The target was a DUF1878 family protein from Bacillaceae. Its binding site combined helical surface with neighboring loops, and the binder was an antibody Fv.

Target sequence: MEAIHKRLDKIEFHMRLLAKMKEEGEYPFYRMVIEQGLTEEELIEVYKLCAEVNKKMHEQVEEGLLSRSSLLTHFVGMLNIKLDPLSTIRAIQAQEKLYQELMETLLKVSPYR

Starting design: VH: QVQLQESGPGLVKPSETLSLTCTVSGFIVSKYNWHWVRQAPGKGLEWLGVIMTSGSTSYNTPFTSRLTISVDTSKNQFSLKLSSVTAADTAVYYCARQYFRAFDHWGQGTLVTVSS VL: EIVLTQSPDFQSVTPKEKVTITCRASQSVIGLLHWYQQKPDQSPKLLIKHINILESGIPSRFSGSGSGTDFTLTINSLEAEDAATYYCQQFNRPPVTFGQGTKLEIK

The predicted pose of the binder on its target:
Amino acid sequence: MEAIHKRLDKIEFHMRLLAKMKEEGEYPFYRMVIEQGLTEEELIEVYKLCAEVNKKMHEQVEEGLLSRSSLLTHFVGMLNIKLDPLSTIRAIQAQEKLYQELMETLLKVSPYR
Amino acid sequence: QVQLQESGPGLVKPSETLSLTCTVSGFIVSKYNWHWVRQAPGKGLEWLGVIMTSGSTSYNTPFTSRLTISVDTSKNQFSLKLSSVTAADTAVYYCARQYFRAFDHWGQGTLVTVSS
Amino acid sequence: EIVLTQSPDFQSVTPKEKVTITCRASQSVIGLLHWYQQKPDQSPKLLIKHINILESGIPSRFSGSGSGTDFTLTINSLEAEDAATYYCQQFNRPPVTFGQGTKLEIK
Repeated sequence: MEAIHKRLDKIEFHMRLLAKMKEEGEYPFYRMVIEQGLTEEELIEVYKLCAEVNKKMHEQVEEGLLSRSSLLTHFVGMLNIKLDPLSTIRAIQAQEKLYQELMETLLKVSPYR
Repeated sequence: QVQLQESGPGLVKPSETLSLTCTVSGFIVSKYNWHWVRQAPGKGLEWLGVIMTSGSTSYNTPFTSRLTISVDTSKNQFSLKLSSVTAADTAVYYCARQYFRAFDHWGQGTLVTVSS
Repeated sequence: EIVLTQSPDFQSVTPKEKVTITCRASQSVIGLLHWYQQKPDQSPKLLIKHINILESGIPSRFSGSGSGTDFTLTINSLEAEDAATYYCQQFNRPPVTFGQGTKLEIK
């Protein structure tokens, strides 16, 4: 009982030190995951959402019917409520090359036109 | 047919625990996020908290020490417990479904009066 | 916490007139601003989600607009059944907050 509590305190301290080592923005999305307390399952669901919306974006482009507002609505509507939409879009854009084009597309809906 | 229905005692004594249940029909309770919102007589809407599909909860700041939201998947229900109530907790309590990060379904509401 | 301030608090309106209700947020809201209608002794009903998307079954006289911190609900030709209290709500981040409400009455 007490040993588990002390282990958690040490883990939390080590996590803060690791966050400082990465503070220069190398992993801005993982920093948000840590700060907002997402579980591994929750992180997986965020990436699944990215993949789903990214697929829709490419399908819309192929059809010549790209709707940036519909993609943004889908992303923010399904995004884990622990995560601020704008900060998350920017963090994923900076960290995940696979979704960089998607996040750029979502940011073009600003002030959401 | 989709329905959310709040149930529980309409009268609760000060300092006791307010306990409400939302019975869900037409949706599987484990697949969505579920919220509690209340409205004091003649006042606006106040968000109390959410239970997420992961089992995680988030509570509005004034309630963090007194509020517990839980899910019973076998009964397809979710519940609210608010401890140490006062007259300020007198309100109509609503349960609501989160869909696309909006509240698209609401229960009809139940009035809970905190009085001696 | 994101505070939502509606204007006006109350408005008495003649049928068939255009009604505009505003909602100002204390911080920027990206896409997660919704409008609810609440008639006396009823639960809130979602009207408009995500700033400007009309919920199924809601008459087309209702519309929403805005961005950033400034949002508007418009009822283009008011009908008697639209007498209600209207709330804006943000879901950008917890705590979820509502505007204080705007009560519309028919003259």

Binder residues carry the prefix H: or L: for the heavy or light chain and are numbered sequentially along each chain; target residues have no prefix. All structures and outcomes were computed, and none was confirmed by experiment.

The site centered on a stretch from T73 to L86, which ran from one helix through a loop into the next, with E42 and the C-terminal tail nearby. Each variant was made from and compared with the reference, the best design so far, initially the starting design.

Substituting L to F at position L:32, in CDR-L1, ranked worse. The leucine had rested against V76, whereas the phenylalanine could not be placed reliably. The ring may have been too bulky for the space beside this helix.

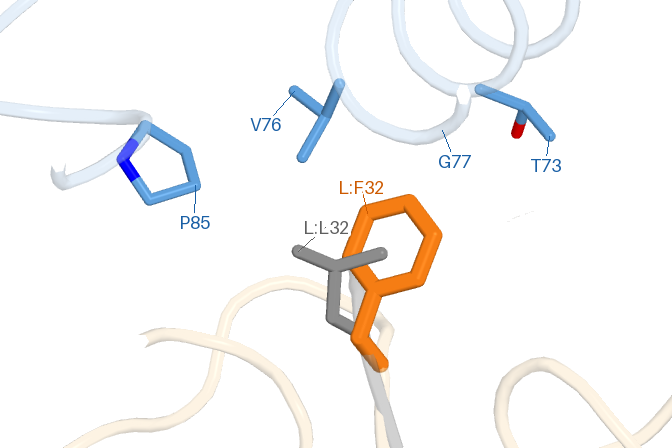
L to F at L:32 is shown near T73, V76, G77 and P85, with the old side chain gray, the new one orange and target residues blue. Each close-up shows one of several predicted models, with close polar atoms joined by dashes; the discussion ignores those that don't recur across predictions.

I to L at position L:30, in the same loop, gave a large predicted loss. The isoleucine had packed against P85, L86 and Y112, and the leucine's pose was uncertain. The two are alike in size and hydrophobicity, so shape may have mattered, but the contacts did not explain so large an effect.

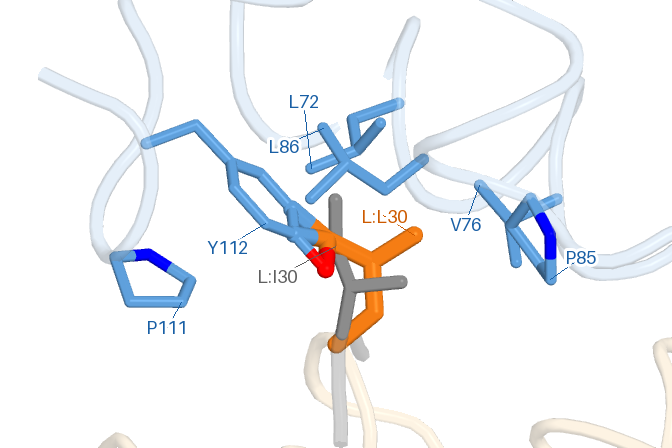
I to L at L:30 is shown with L72, V76, P85, L86 and Y112.

With S to Y at position H:58, in CDR-H2, the ranking was essentially unchanged, and the serine was kept. Neither residue touched the target consistently, which probably explained why a much larger side chain made so little difference.

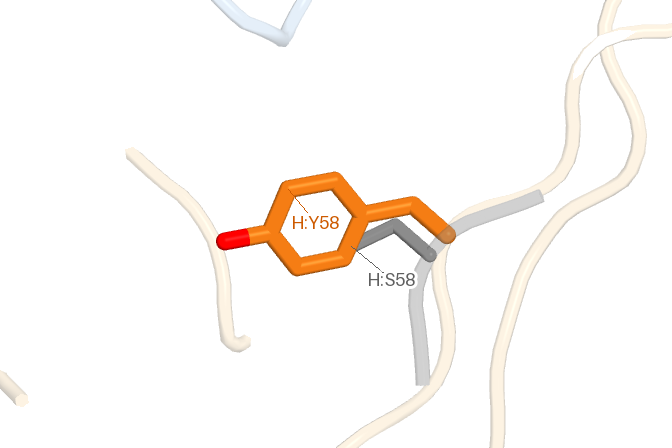
S to Y at H:58 is shown with no target residue close enough to be drawn.

S to R at position H:56, also in CDR-H2, ranked far worse. The serine had only grazed E42 and K82, and no dependable placement emerged for the arginine. A long, positive side chain may have crowded this spot or been repelled by K82, despite the nearby glutamate.

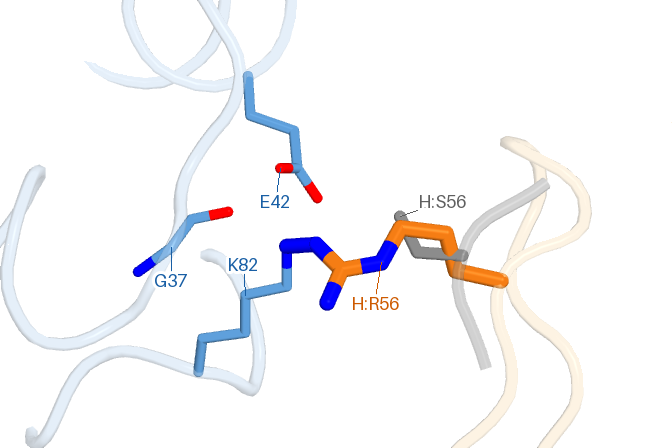
S to R at H:56 is shown beside G37, E42 and K82.

Predicted affinity was lower after I to G at position L:30. Glycine removed the side chain that had covered P85, L86 and Y112, and the resulting geometry was unresolved. Lost hydrophobic packing and a more flexible loop were both plausible causes.

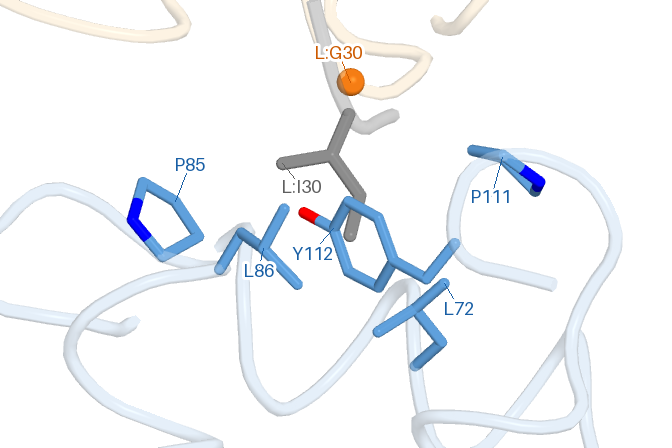
I to G at L:30 is shown with L72, P85, L86 and Y112.

S to T at position H:54, in CDR-H2, was computed to be about neutral and was not carried forward. Threonine preserved the serine's hydrogen bond and packing with E42 and also touched E41. Elsewhere, H:F100 gained contact with T73 and H74, while L:I30 lost L86. Either hydroxyl seemed to serve E42, and the other shifts may have balanced out.

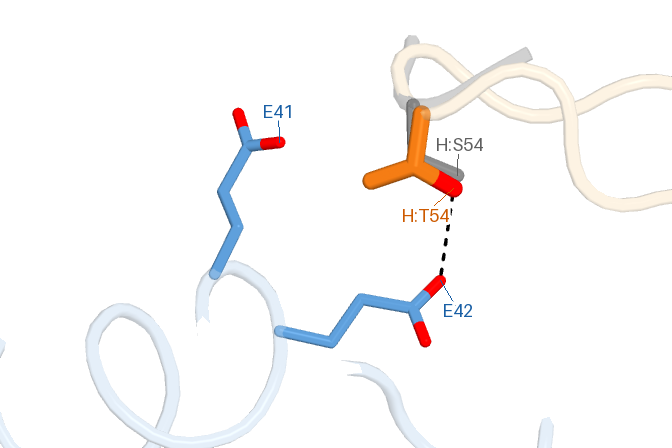
S to T at H:54 is shown next to E41 and E42.

I to F at position L:30 ranked better and became the reference. The phenylalanine kept P85 and L86, gave up Y112, and reached L72, V76, I89 and S110; H:R101 also gained packing against P85. The broad ring appeared to fill a mostly nonpolar patch between the helices. Since leucine had fared poorly here, hydrophobicity alone was unlikely to be the reason.

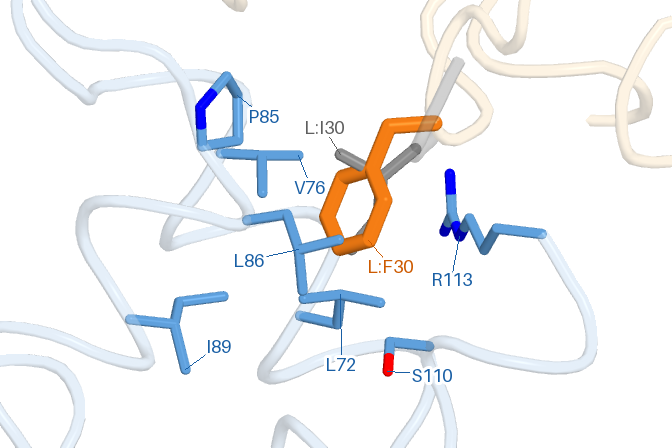
I to F at L:30 is shown among L72, V76, P85, L86, I89 and S110.

With F to Y at position H:100, in CDR-H3, the modelled interface improved, and the tyrosine joined L:F30 in the reference. The phenylalanine had by then been lying against H74, G77 and M78. Tyrosine retained these, added T73 and formed a hydrogen bond to H74. Its hydroxyl probably supplied a polar anchor without sacrificing the ring's packing.

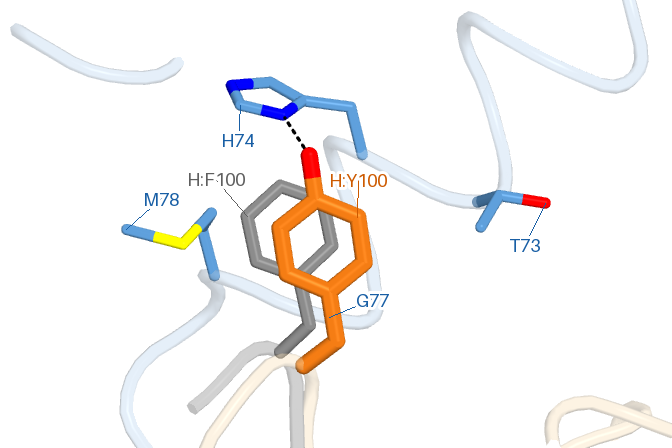
F to Y at H:100 is shown against T73, H74, G77 and M78.

Y to G at position H:100 was computed to be strongly unfavorable. The ring that had spanned T73, H74, G77 and M78 was gone, along with the hydroxyl, and the prediction did not settle on a pose. Because G77 has no side chain, the helix likely offered a shallow recess that the binder needed to fill.

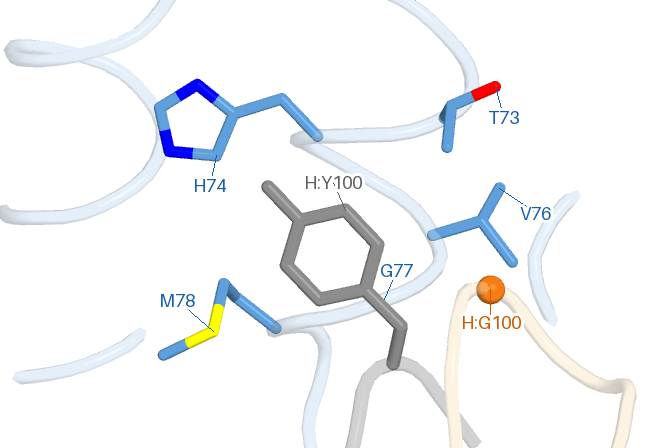
Y to G at H:100 is shown with T73, H74, V76, G77 and M78.

S to D at position H:56 brought a predicted gain and was added to the reference. The serine, at this stage, had been hydrogen-bonded to K82. Aspartate packed against that lysine and formed a salt bridge with it, although it also lay close to the like charge of E42. The attraction apparently outweighed the repulsion, a reading consistent with the earlier loss for arginine.

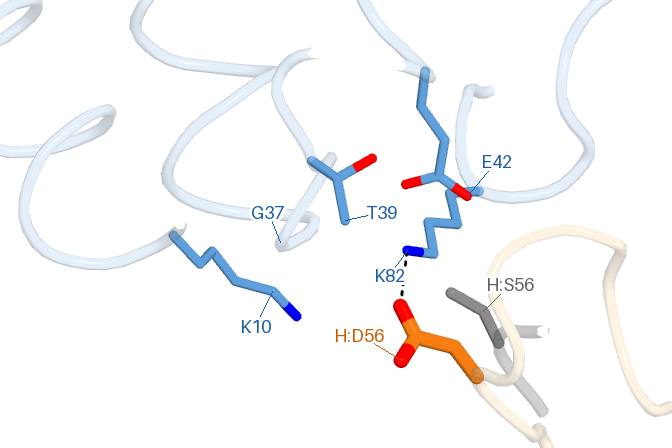
S to D at H:56 is shown with K10, G37, T39, E42 and K82.

After Q to R at position H:98, in CDR-H3, the modelled interface deteriorated sharply. The glutamine had merely brushed I81, and the arginine could not be positioned with confidence. So faint a contact did not account for the loss, though there may have been little room for added bulk and charge.

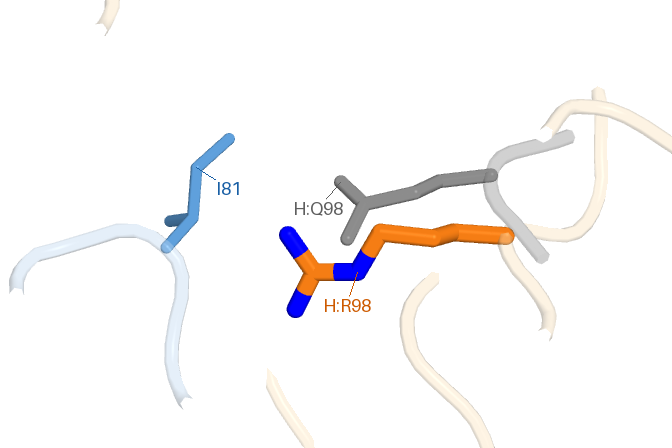
Q to R at H:98 is shown near I81.

R to Q at position H:101, further along CDR-H3, left predicted affinity much lower. The arginine had hydrogen-bonded to the backbone of V76, L79, N80 and L83, made a backbone-to-backbone bond with G77, and packed against G77, I81 and P85. No trustworthy pose was obtained for glutamine. Shorter and neutral, it probably could not replace a guanidinium group donating hydrogen bonds to carbonyls where the helix opened into the loop.

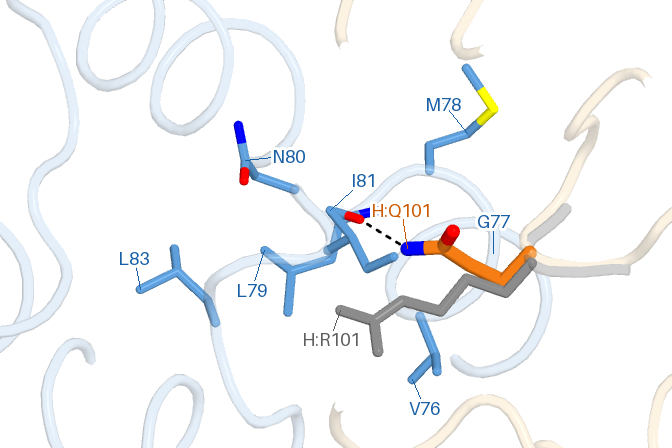
R to Q at H:101 is shown with V76, G77, L79, N80, I81 and L83.

The variant with F to A at position L:30 ranked worse. Alanine touched only Y112, giving up the ring's contacts with L72, V76, P85, L86, I89 and S110. A hydrogen bond gained between L:N92 and D84 did not make up the difference. As with glycine, the residue seemed too small to cover the patch.

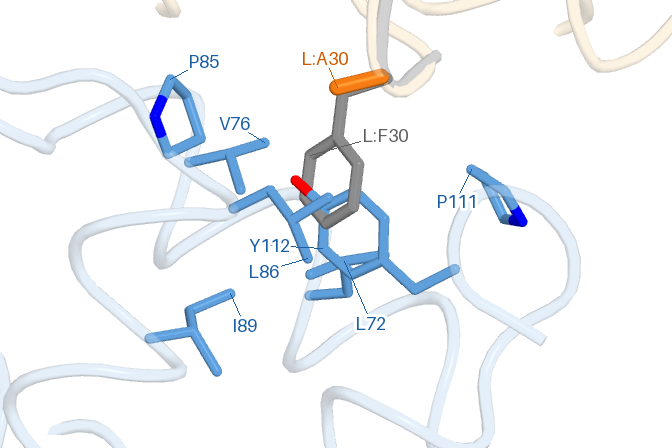
F to A at L:30 is shown with L72, V76, P85, L86, I89 and Y112.

L to D at position L:32 produced a large predicted loss. Aspartate still touched V76, as leucine had. Elsewhere, H:R101 gained packing with V76 and L:I53 with T73, while L:F30 lost S110. These shifts did little to explain the result; the likelier cost was partly burying a carboxylate against a nonpolar valine.

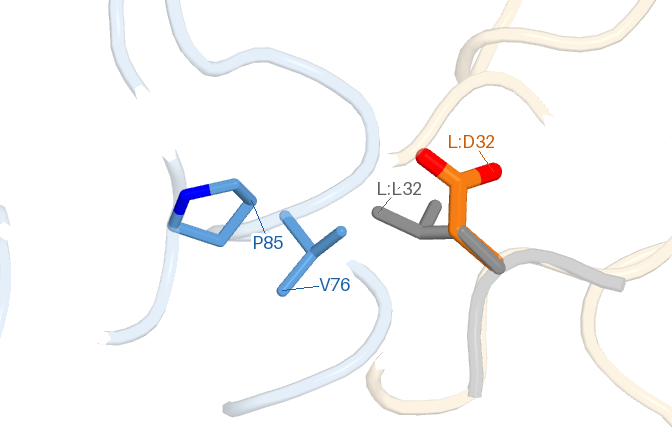
L to D at L:32 is shown beside V76 and P85.

Y to E at position H:100 was computed to be unfavorable. Glutamate kept contact only with G77, losing the packing against T73, H74 and M78 and the hydrogen bond to H74. A flexible, charged chain appeared to be a poor substitute for a flat ring on this helix face.

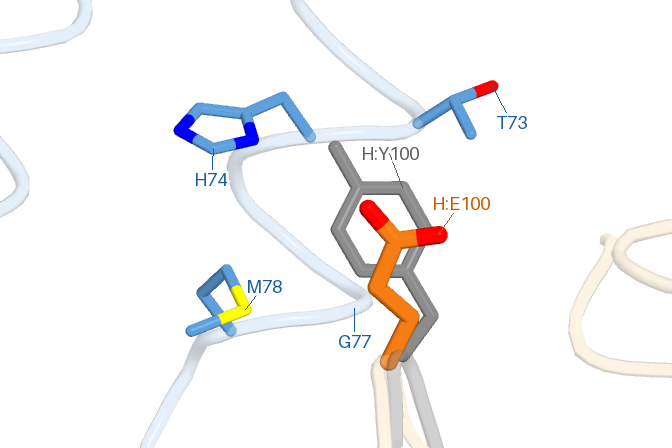
Y to E at H:100 is shown with T73, H74, G77 and M78.

The best design overall combined I to F at L:30, F to Y at H:100 and S to D at H:56. It ranked far better than the start, and its interface was predicted with confidence.

Final design: VH: QVQLQESGPGLVKPSETLSLTCTVSGFIVSKYNWHWVRQAPGKGLEWLGVIMTSGDTSYNTPFTSRLTISVDTSKNQFSLKLSSVTAADTAVYYCARQYYRAFDHWGQGTLVTVSS VL: EIVLTQSPDFQSVTPKEKVTITCRASQSVFGLLHWYQQKPDQSPKLLIKHINILESGIPSRFSGSGSGTDFTLTINSLEAEDAATYYCQQFNRPPVTFGQGTKLEIK

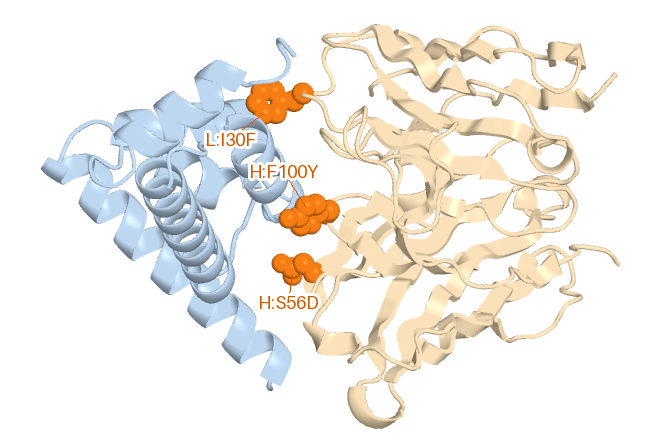
The final complex is shown with the target pale blue, the binder pale orange and the side chains that differ from the start as orange spheres.

Taken together, the predictions favored an interface built on arginine at H:101 to engage the target's backbone, tyrosine at H:100 to cover G77 and M78 and bond with H74, and phenylalanine at L:30 to fill the nonpolar patch around L72, P85 and I89. They also favored a moderately sized hydrophobic residue, leucine, at L:32 against V76, and aspartate at H:56 facing K82. Serine and threonine served equally at H:54, and H:58 tolerated tyrosine. The packing of H:V50, H:M52 and L:F91 around I81 and the salt bridge from L:R93 to D84 were present in the final model but were never varied. The predictions disfavored leucine or small residues at L:30, phenylalanine or aspartate at L:32, arginine at H:56 or H:98, removing the ring at H:100, and glutamine in place of H:R101.